Substitutions in a minibinder against a bacterial CHC2 zinc finger protein

Target, a CHC2 zinc finger domain-containing protein: KSPIEEIIGEHVQLRNSGGGNLKGICPFHDEKSPSLSVSPPRGLYYCFGCQAGGDVTRFLRDIEHLDFSEAVERLASRANITLR

Starting binder, 77 residues: SEERKEKGRKILKEIKKKAKKELKEGDPEDGFWDFMYDIQKFNDEYGEDEELKELAKEDMKELMKKFKEAMEEMEND

This is the structural model for those sequences.
């Protein structure tokens, strides 16, 4: 199991789509269809709905920004210095 | 910085040319990921230039749609 498959799989339910690719529902935009595509041999992902894409490092940065934005909103009455 | 902007346009043009060739002659799955990677690297280097960033985004939409369609046809076979 490749690192990108394990890492993205923690955030997105992935299923095989043939040819060694995986598909899932993109976490970066609000869409019900599985527009996120992942290639474990290449270590890359791409969403056809919002054009998010890159390697596992990019995915982690993008998902971290998503989680950070939600956390900041909930902590708006407090300082946000406890988040990185 | 007209020189850097012109260089960026040439690089984007070459990325598109490579992608179209792969769509026509190569494995569309390989071409799709190569193009995606090339565009991401381009945006990393030239992302501060709003004109180049928008050009890359538009090209990405068009060509990625074509790659998606080509890969879906392969899956139906």
């Amino acid at each position: 199991k490749s690192p990108i498959e394990e890492i993205i799989g923690e955030h997105v339910q992935l299923r095989n789509s043939g040819g060694g690719n995986l598909k899932g529902i993109c976490p970066f935009h609000d869409e019900k269809s599985p527009s996120l595509s992942v290639s474990p041999p290449r270590g890359l992902y791409y969403c056809f709905g919002c054009q998010a894409g890159g390697d596992v490092t990019r995915f982690l940065r993008d998902i971290e920004h998503l989680d950070f934005s939600e956390a900041v909103e909930r902590l708006a009455s407090r300082a946000n210095i406890t988040l990185r | 910085s007209e020189e850097r902007k012109e260089k960026g346009r040439k690089i984007l043009k070459e990325i598109k040319k490579k992608a179209k060739k792969e769509l026509k002659e190569g494995d569309p799955e390989d071409g799709f990921w190569d193009f995606m990677y090339d565009i991401q690297k381009f945006n990393d280097e030239y992302g501060e230039d709003e004109e180049l960033k928008e050009l890359a985004k538009e090209d990405m939409k068009e060509l990625m749609k074509k790659f998606k369609e080509a890969m879906e046809e392969m899956e139906n076979d």

The site lay mostly on the target's strands, including N21, S37 to S39, L44 to Y46, Q51, G53 and G54. Loop residues F48 and D55 and helical R42, R58 and R61 completed it. The binder met this surface with its second and third helices.

All structures were modeled, and every verdict on binding is a prediction drawn from them, not a measurement. Each trial altered the best design so far, called the parent.

Trial 1 changed binder F to S at position 32 and Q to Y at 40, and was expected to hurt binding. The variant could not be placed reliably on the target. In the parent, F32 lay against target Y46 and F48, and Q40 against target G54. Serine may have left the aromatic patch uncovered, or tyrosine may have crowded the glycine.

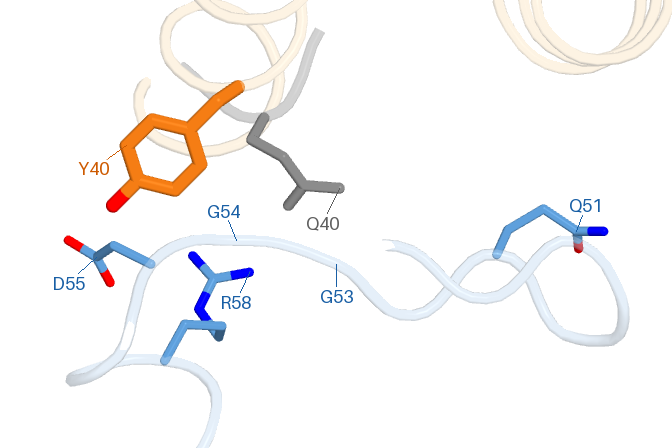
Q to Y at 40, laid onto the parent's pose near target G53, G54 and D55, with the old side chain gray, the new one orange and target residues blue. Here and below, any dashes link polar atoms that lie close in one sampled model; the text follows the consensus of the predictions, so the two can differ.

Trial 2 made F to W at position 32, W to S at 33 and Q to L at 40. These were expected to hurt, and no dependable pose emerged. Binder W33 had spread across target S37 to S39, R42 and L44 to Y46. Serine could hardly cover that surface, making it a plausible but unisolated cause.

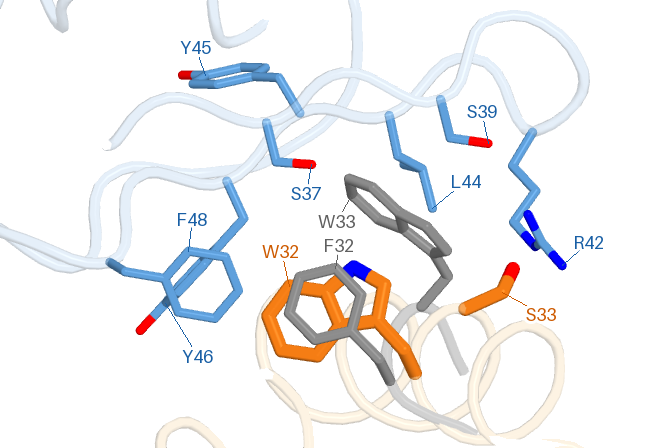
W to S at 33 and F to W at 32, laid onto the parent's pose near target R42, L44, Y46 and F48.

In trial 3, E to M at position 29, F to K at 32 and K to N at 68 were expected to weaken binding. The pose was again uncertain. Binder E29 had hydrogen-bonded to target N21, while F32 and K68 both touched target F48. A charged lysine was probably a poor substitute for the ring at 32.

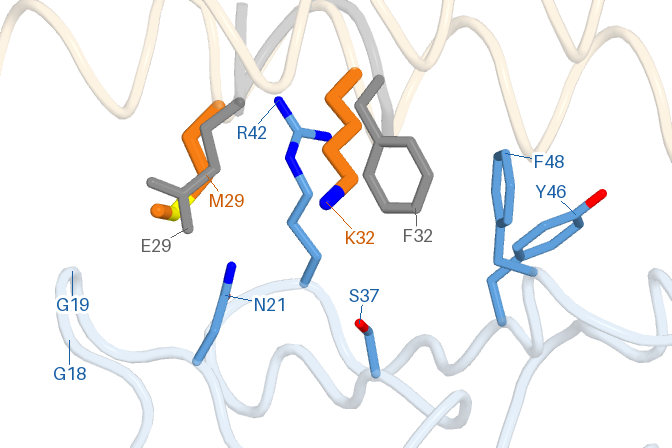
E to M at 29 and F to K at 32, with target N21, Y46 and F48.

Trial 4 paired D to G at position 30 with K to R at 57, and the expected effect was harmful. No convincing complex was found. Binder K57 had no lasting target contact, so the likelier cause was losing the salt bridge from D30 to target R42, or loosening the second helix with glycine.

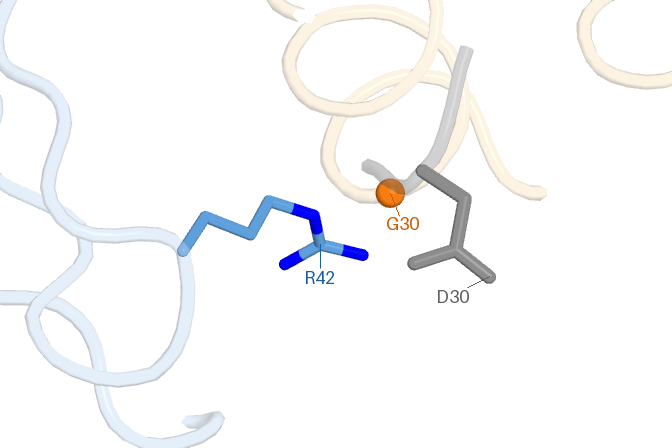
D to G at 30, with target R42.

Trial 5 changed E to Y at position 29, M to V at 36 and Q to N at 40. The set was expected to help greatly and became the parent. Binder Y29 only grazed target N21 and R42, giving up the hydrogen bond. V36 kept target L44 and Y46 but no longer reached G53 and G54, while N40 still rested on G54. Shorter side chains at 36 and 40 may have let the helix seat better, though no substitution was tested alone.

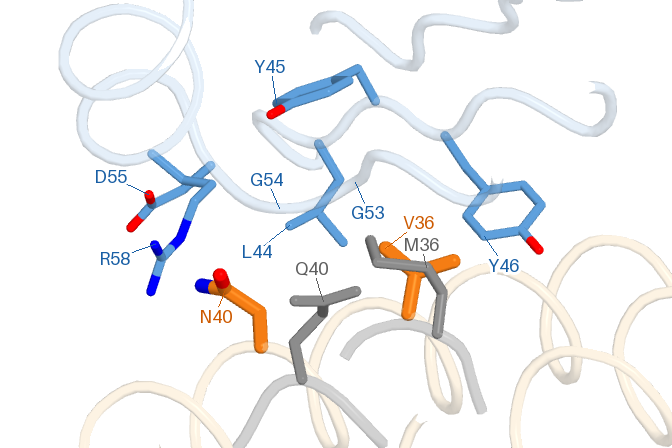
M to V at 36 and Q to N at 40, with target L44, Y46, G53 and G54.

Trial 6 combined F to M at position 32, M to K at 64 and K to I at 68, and was expected to hurt badly. Binder M32 kept target F48 but lost Y46. K64 lay against both rings and hydrogen-bonded to the F48 backbone, I68 stayed on F48, and binder W33 picked up Y46. These contacts apparently did not make up for removing a ring and bringing a charge onto the aromatic patch.

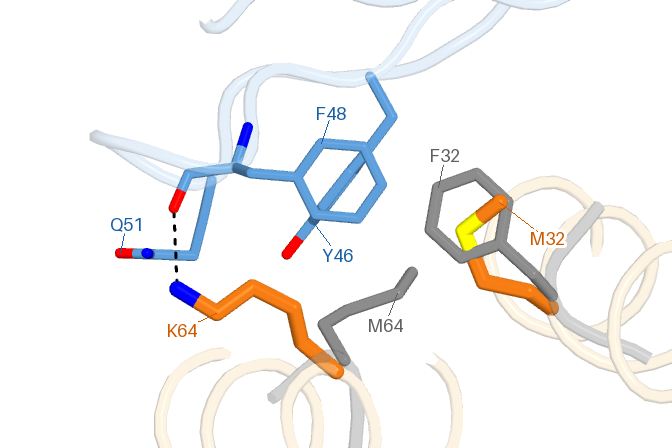
M to K at 64 and F to M at 32, with target Y46, F48 and Q51.

For trial 7, F to L at position 32 and K to L at 68, the prediction was that binding would suffer. Both leucines touched target F48, but L32 missed Y46, as methionine had. Binder W33 gained target Y46 and binder M60 gained target Q51. The repeated loss suggested that phenylalanine spanned the two target rings better than an aliphatic chain.

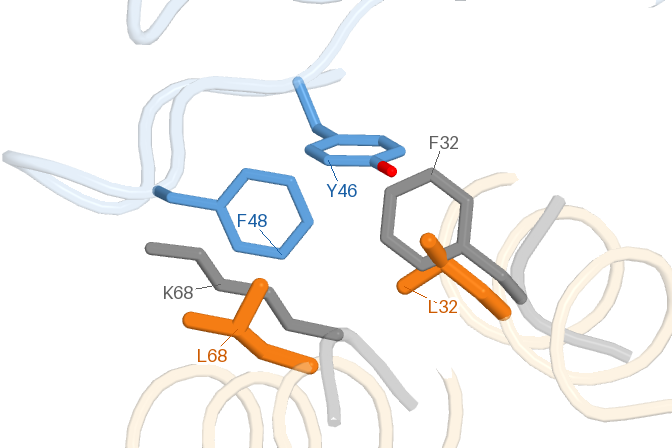
F to L at 32 and K to L at 68, with target Y46 and F48.

Trial 8 made D to V at position 59 and M to N at 60. The pair was expected to help and was carried forward. Where binder M60 had leaned on target Y46, N60 hydrogen-bonded to it, a natural pairing for an amide and a tyrosine. Binder M71 also reached target F48. Position 59 had no persistent contact either way, so the new bond was the more visible explanation, though not an isolated one.

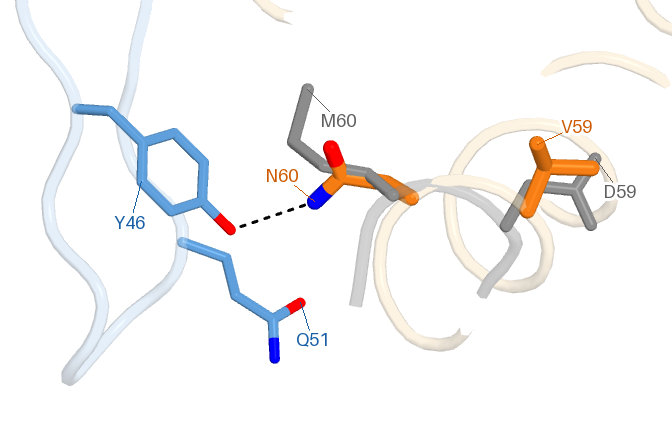
M to N at 60 and D to V at 59, with target Y46 and Q51.

In trial 9, Y to H at position 37 and N to G at 60 were expected to hurt. Binder H37 only brushed target L44, on which tyrosine had rested. Glycine gave up the hydrogen bond to target Y46, and binder M71 left target F48. Either the smaller ring or the missing amide could have been responsible.

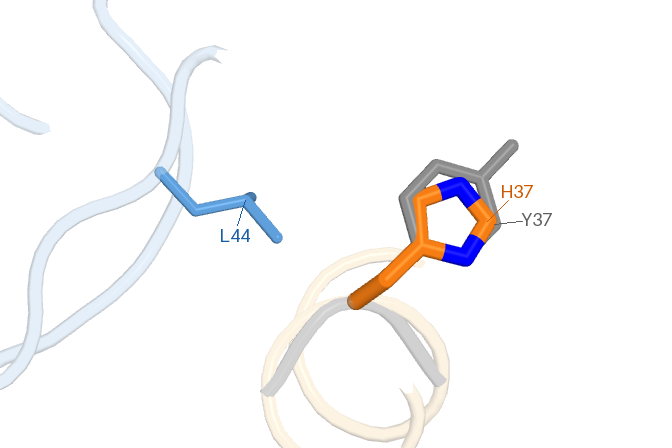
Y to H at 37, with target L44.

Trial 10 changed Y to L at position 37 and N to Q at 40, with an expected loss in binding. Binder L37 held target L44. Q40 kept target G54 and added hydrogen bonds to target D55, including its backbone, while binder M71 lost target F48. The added bonds did not explain the result, but it agreed with trial 5 in favoring designs with the shorter amide.

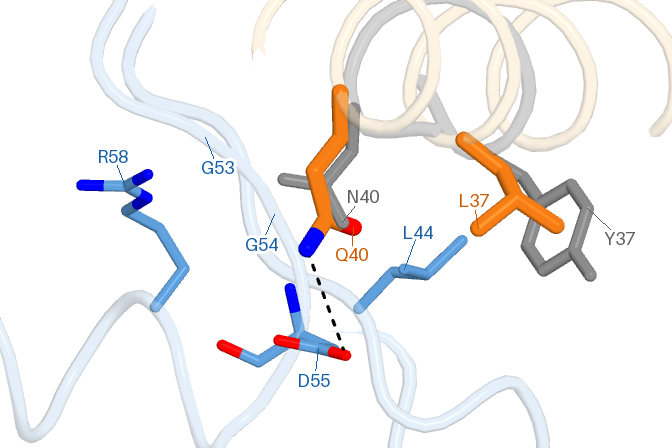
N to Q at 40 and Y to L at 37, with target L44, G54 and D55.

Trial 11, V to L at position 36 and K to L at 68, was expected to hurt severely. No trustworthy pose remained. Since L68 had allowed one in trial 7, suspicion fell on binder position 36. Leucine's forked end may have fitted poorly against target L44 and Y46, where compact valine and flexible methionine had both found room.

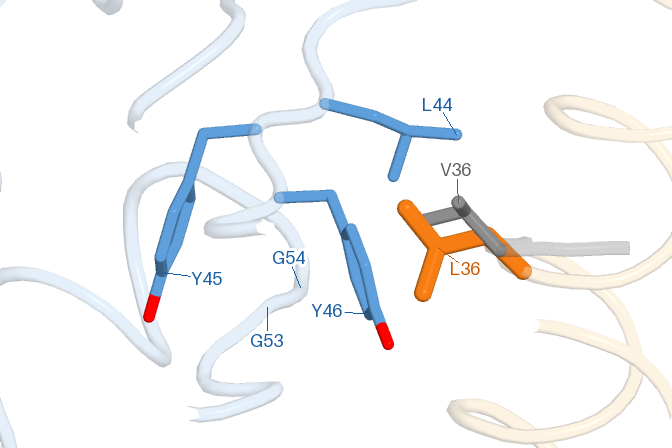
V to L at 36, with target L44 and Y46.

Trial 12 made M to Q at position 71 and D to N at 77. These were expected to help, and the variant became the parent. Binder Q71 only skimmed target F48, against which methionine had packed, and the terminal residue 77 had no stable contact before or after. The contacts did not account for the gain.

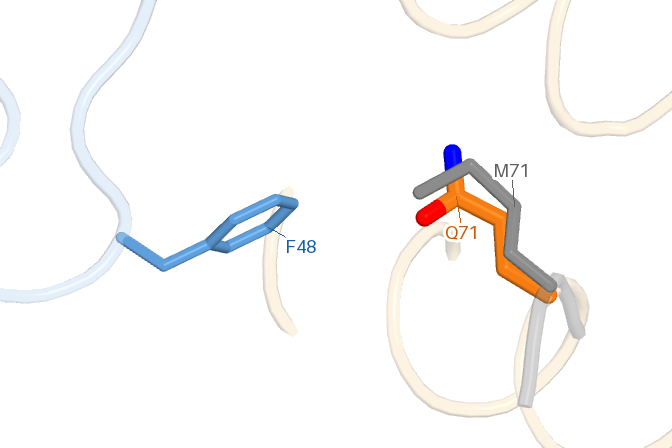
M to Q at 71, with target F48.

With trial 13, W to L at position 33 and Y to M at 37, a large loss was expected. The binder could not be positioned with confidence. Its W33 had covered target S37 to S39, R42, L44 and Y45, and its Y37 had lain on L44. As in trial 2, a smaller residue probably could not replace the broad indole.

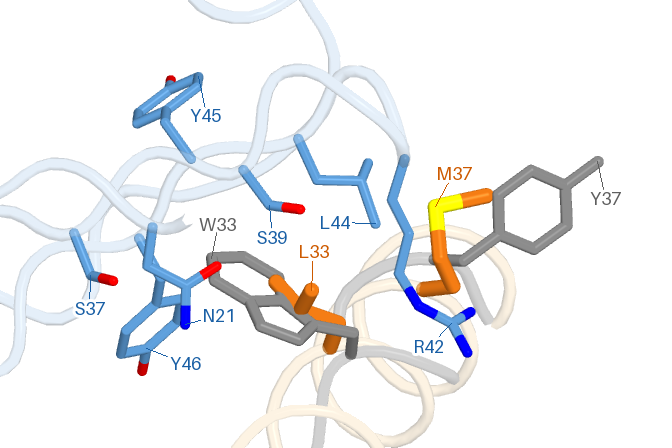
W to L at 33 and Y to M at 37, with target S37, S39, R42, L44 and Y45.

Trial 14 changed K to R at position 17, D to N at 44 and E to A at 75. It was expected to make little difference, and the parent stayed. Binder D44 had formed salt bridges with target R58 and R61 while near the like-charged target D55. N44 hydrogen-bonded to R58 instead, so lost attraction and relieved repulsion may have balanced. Binder Y37 lost target L44, and positions 17 and 75 made no regular contact.

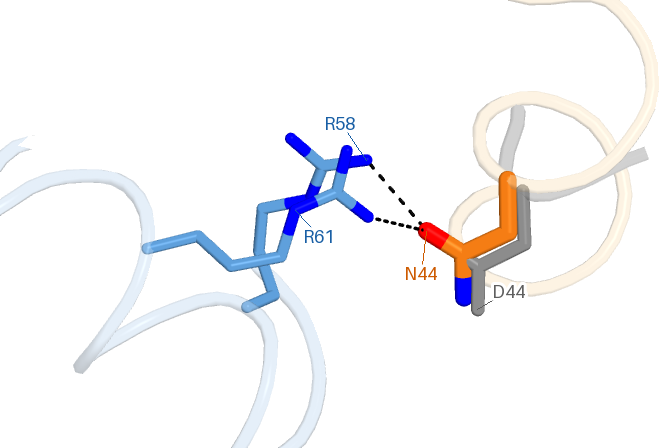
D to N at 44, with target R58 and R61.

In trial 15, Y to F at position 37 and M to F at 64 were expected to hurt considerably. Binder F37 scarcely met target L44. M64 had touched target Y46 and F48, but F64 kept only Y46, and binder N60 lost its hydrogen bond to that tyrosine. A rigid ring at 64 may have disturbed a corner that methionine could adapt to.

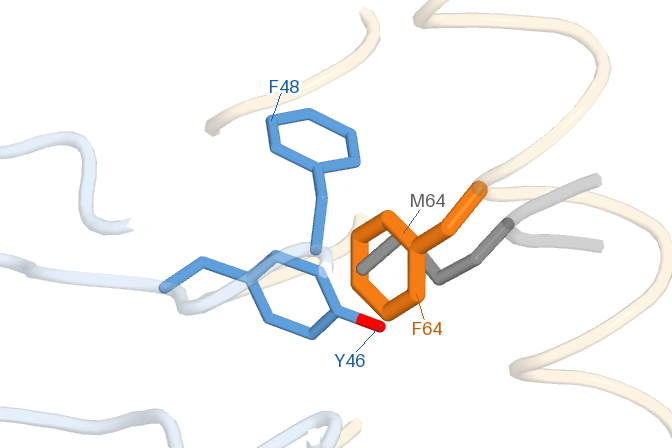
M to F at 64, with target Y46 and F48.

Trial 16, E to R at position 2 and E to A at 75, left expected binding about the same and was not kept. Neither binder position engaged the target before or after.

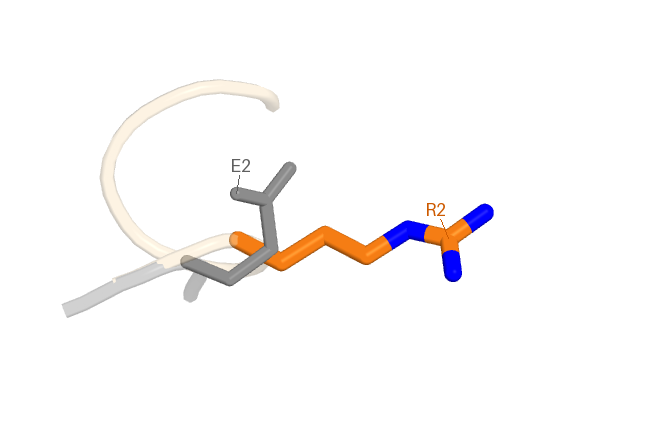
E to R at 2, with no target residue close enough to draw.

Trial 17 made E to L at position 3 and K to R at 66, and was expected neither to help nor to hurt. These binder positions also lacked sustained target contacts, and the parent was retained.

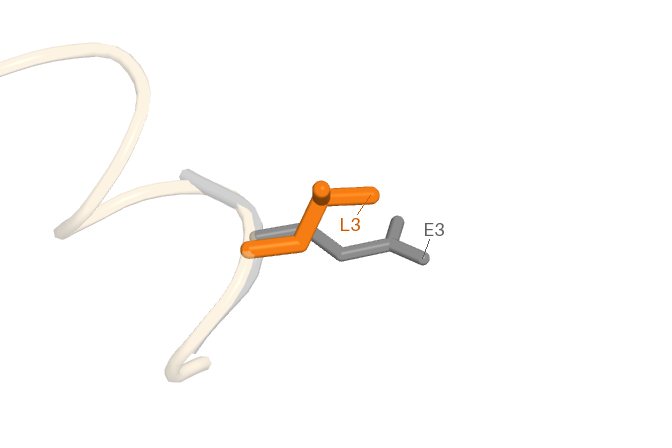
E to L at 3, with no target residue near enough to show.

Trial 18 combined K to R at position 17, D to N at 44 and Q to M at 71. Little change was expected, so the parent stood. Binder N44 again traded the salt bridges for a hydrogen bond to target R58, and R17 made no steady contact. M71 touched target F48 as lightly as glutamine had, which cast doubt on crediting position 71 for trial 12.

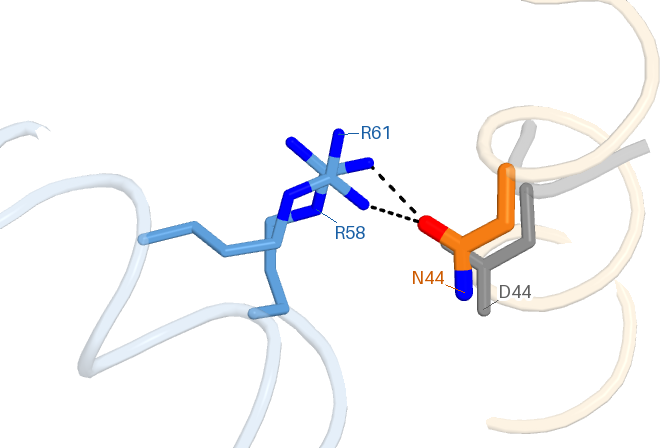
D to N at 44, with target R58 and R61.

The best design came from trial 12 and carried Y29, V36, N40, V59, N60, Q71 and N77. It had a confidently modeled interface and was expected to bind far better than the start.

Final binder: SEERKEKGRKILKEIKKKAKKELKEGDPYDGFWDFVYDINKFNDEYGEDEELKELAKEVNKELMKKFKEAQEEMENN

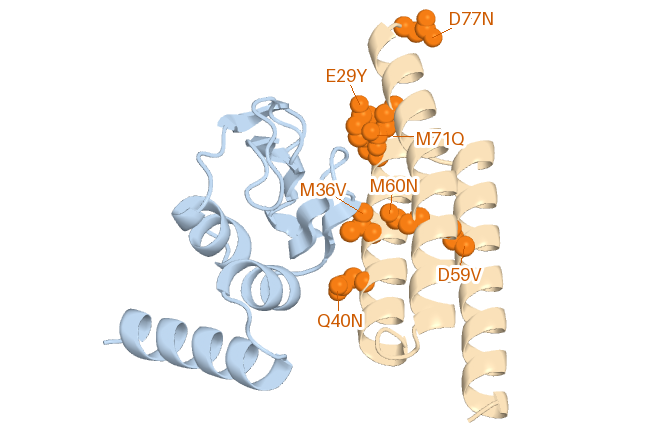
The whole final complex, with the target pale blue, the binder pale orange and side chains that differ from the start as orange spheres.

For this target, the predictions favored a binder with aromatic side chains at the center: W33 across the strands and target R42, F32 spanning target Y46 and F48, and Y37 on target L44. Around them they favored compact V36 on target L44 and Y46, short N40 over target G54, and N60 hydrogen-bonded to Y46. Flexible M64 and K68 covered target F48. At the edges, binder D30 paired with target R42, while either D or N served at 44 beside target R58.

The predictions disfavored designs that shrank binder W33, replaced F32 or Y37, or put leucine at 36, glycine at 30 or 60, or lysine or phenylalanine at 64. Extra hydrogen bonds did not guarantee a better result. Because substitutions came in groups, each of these preferences remained an inference.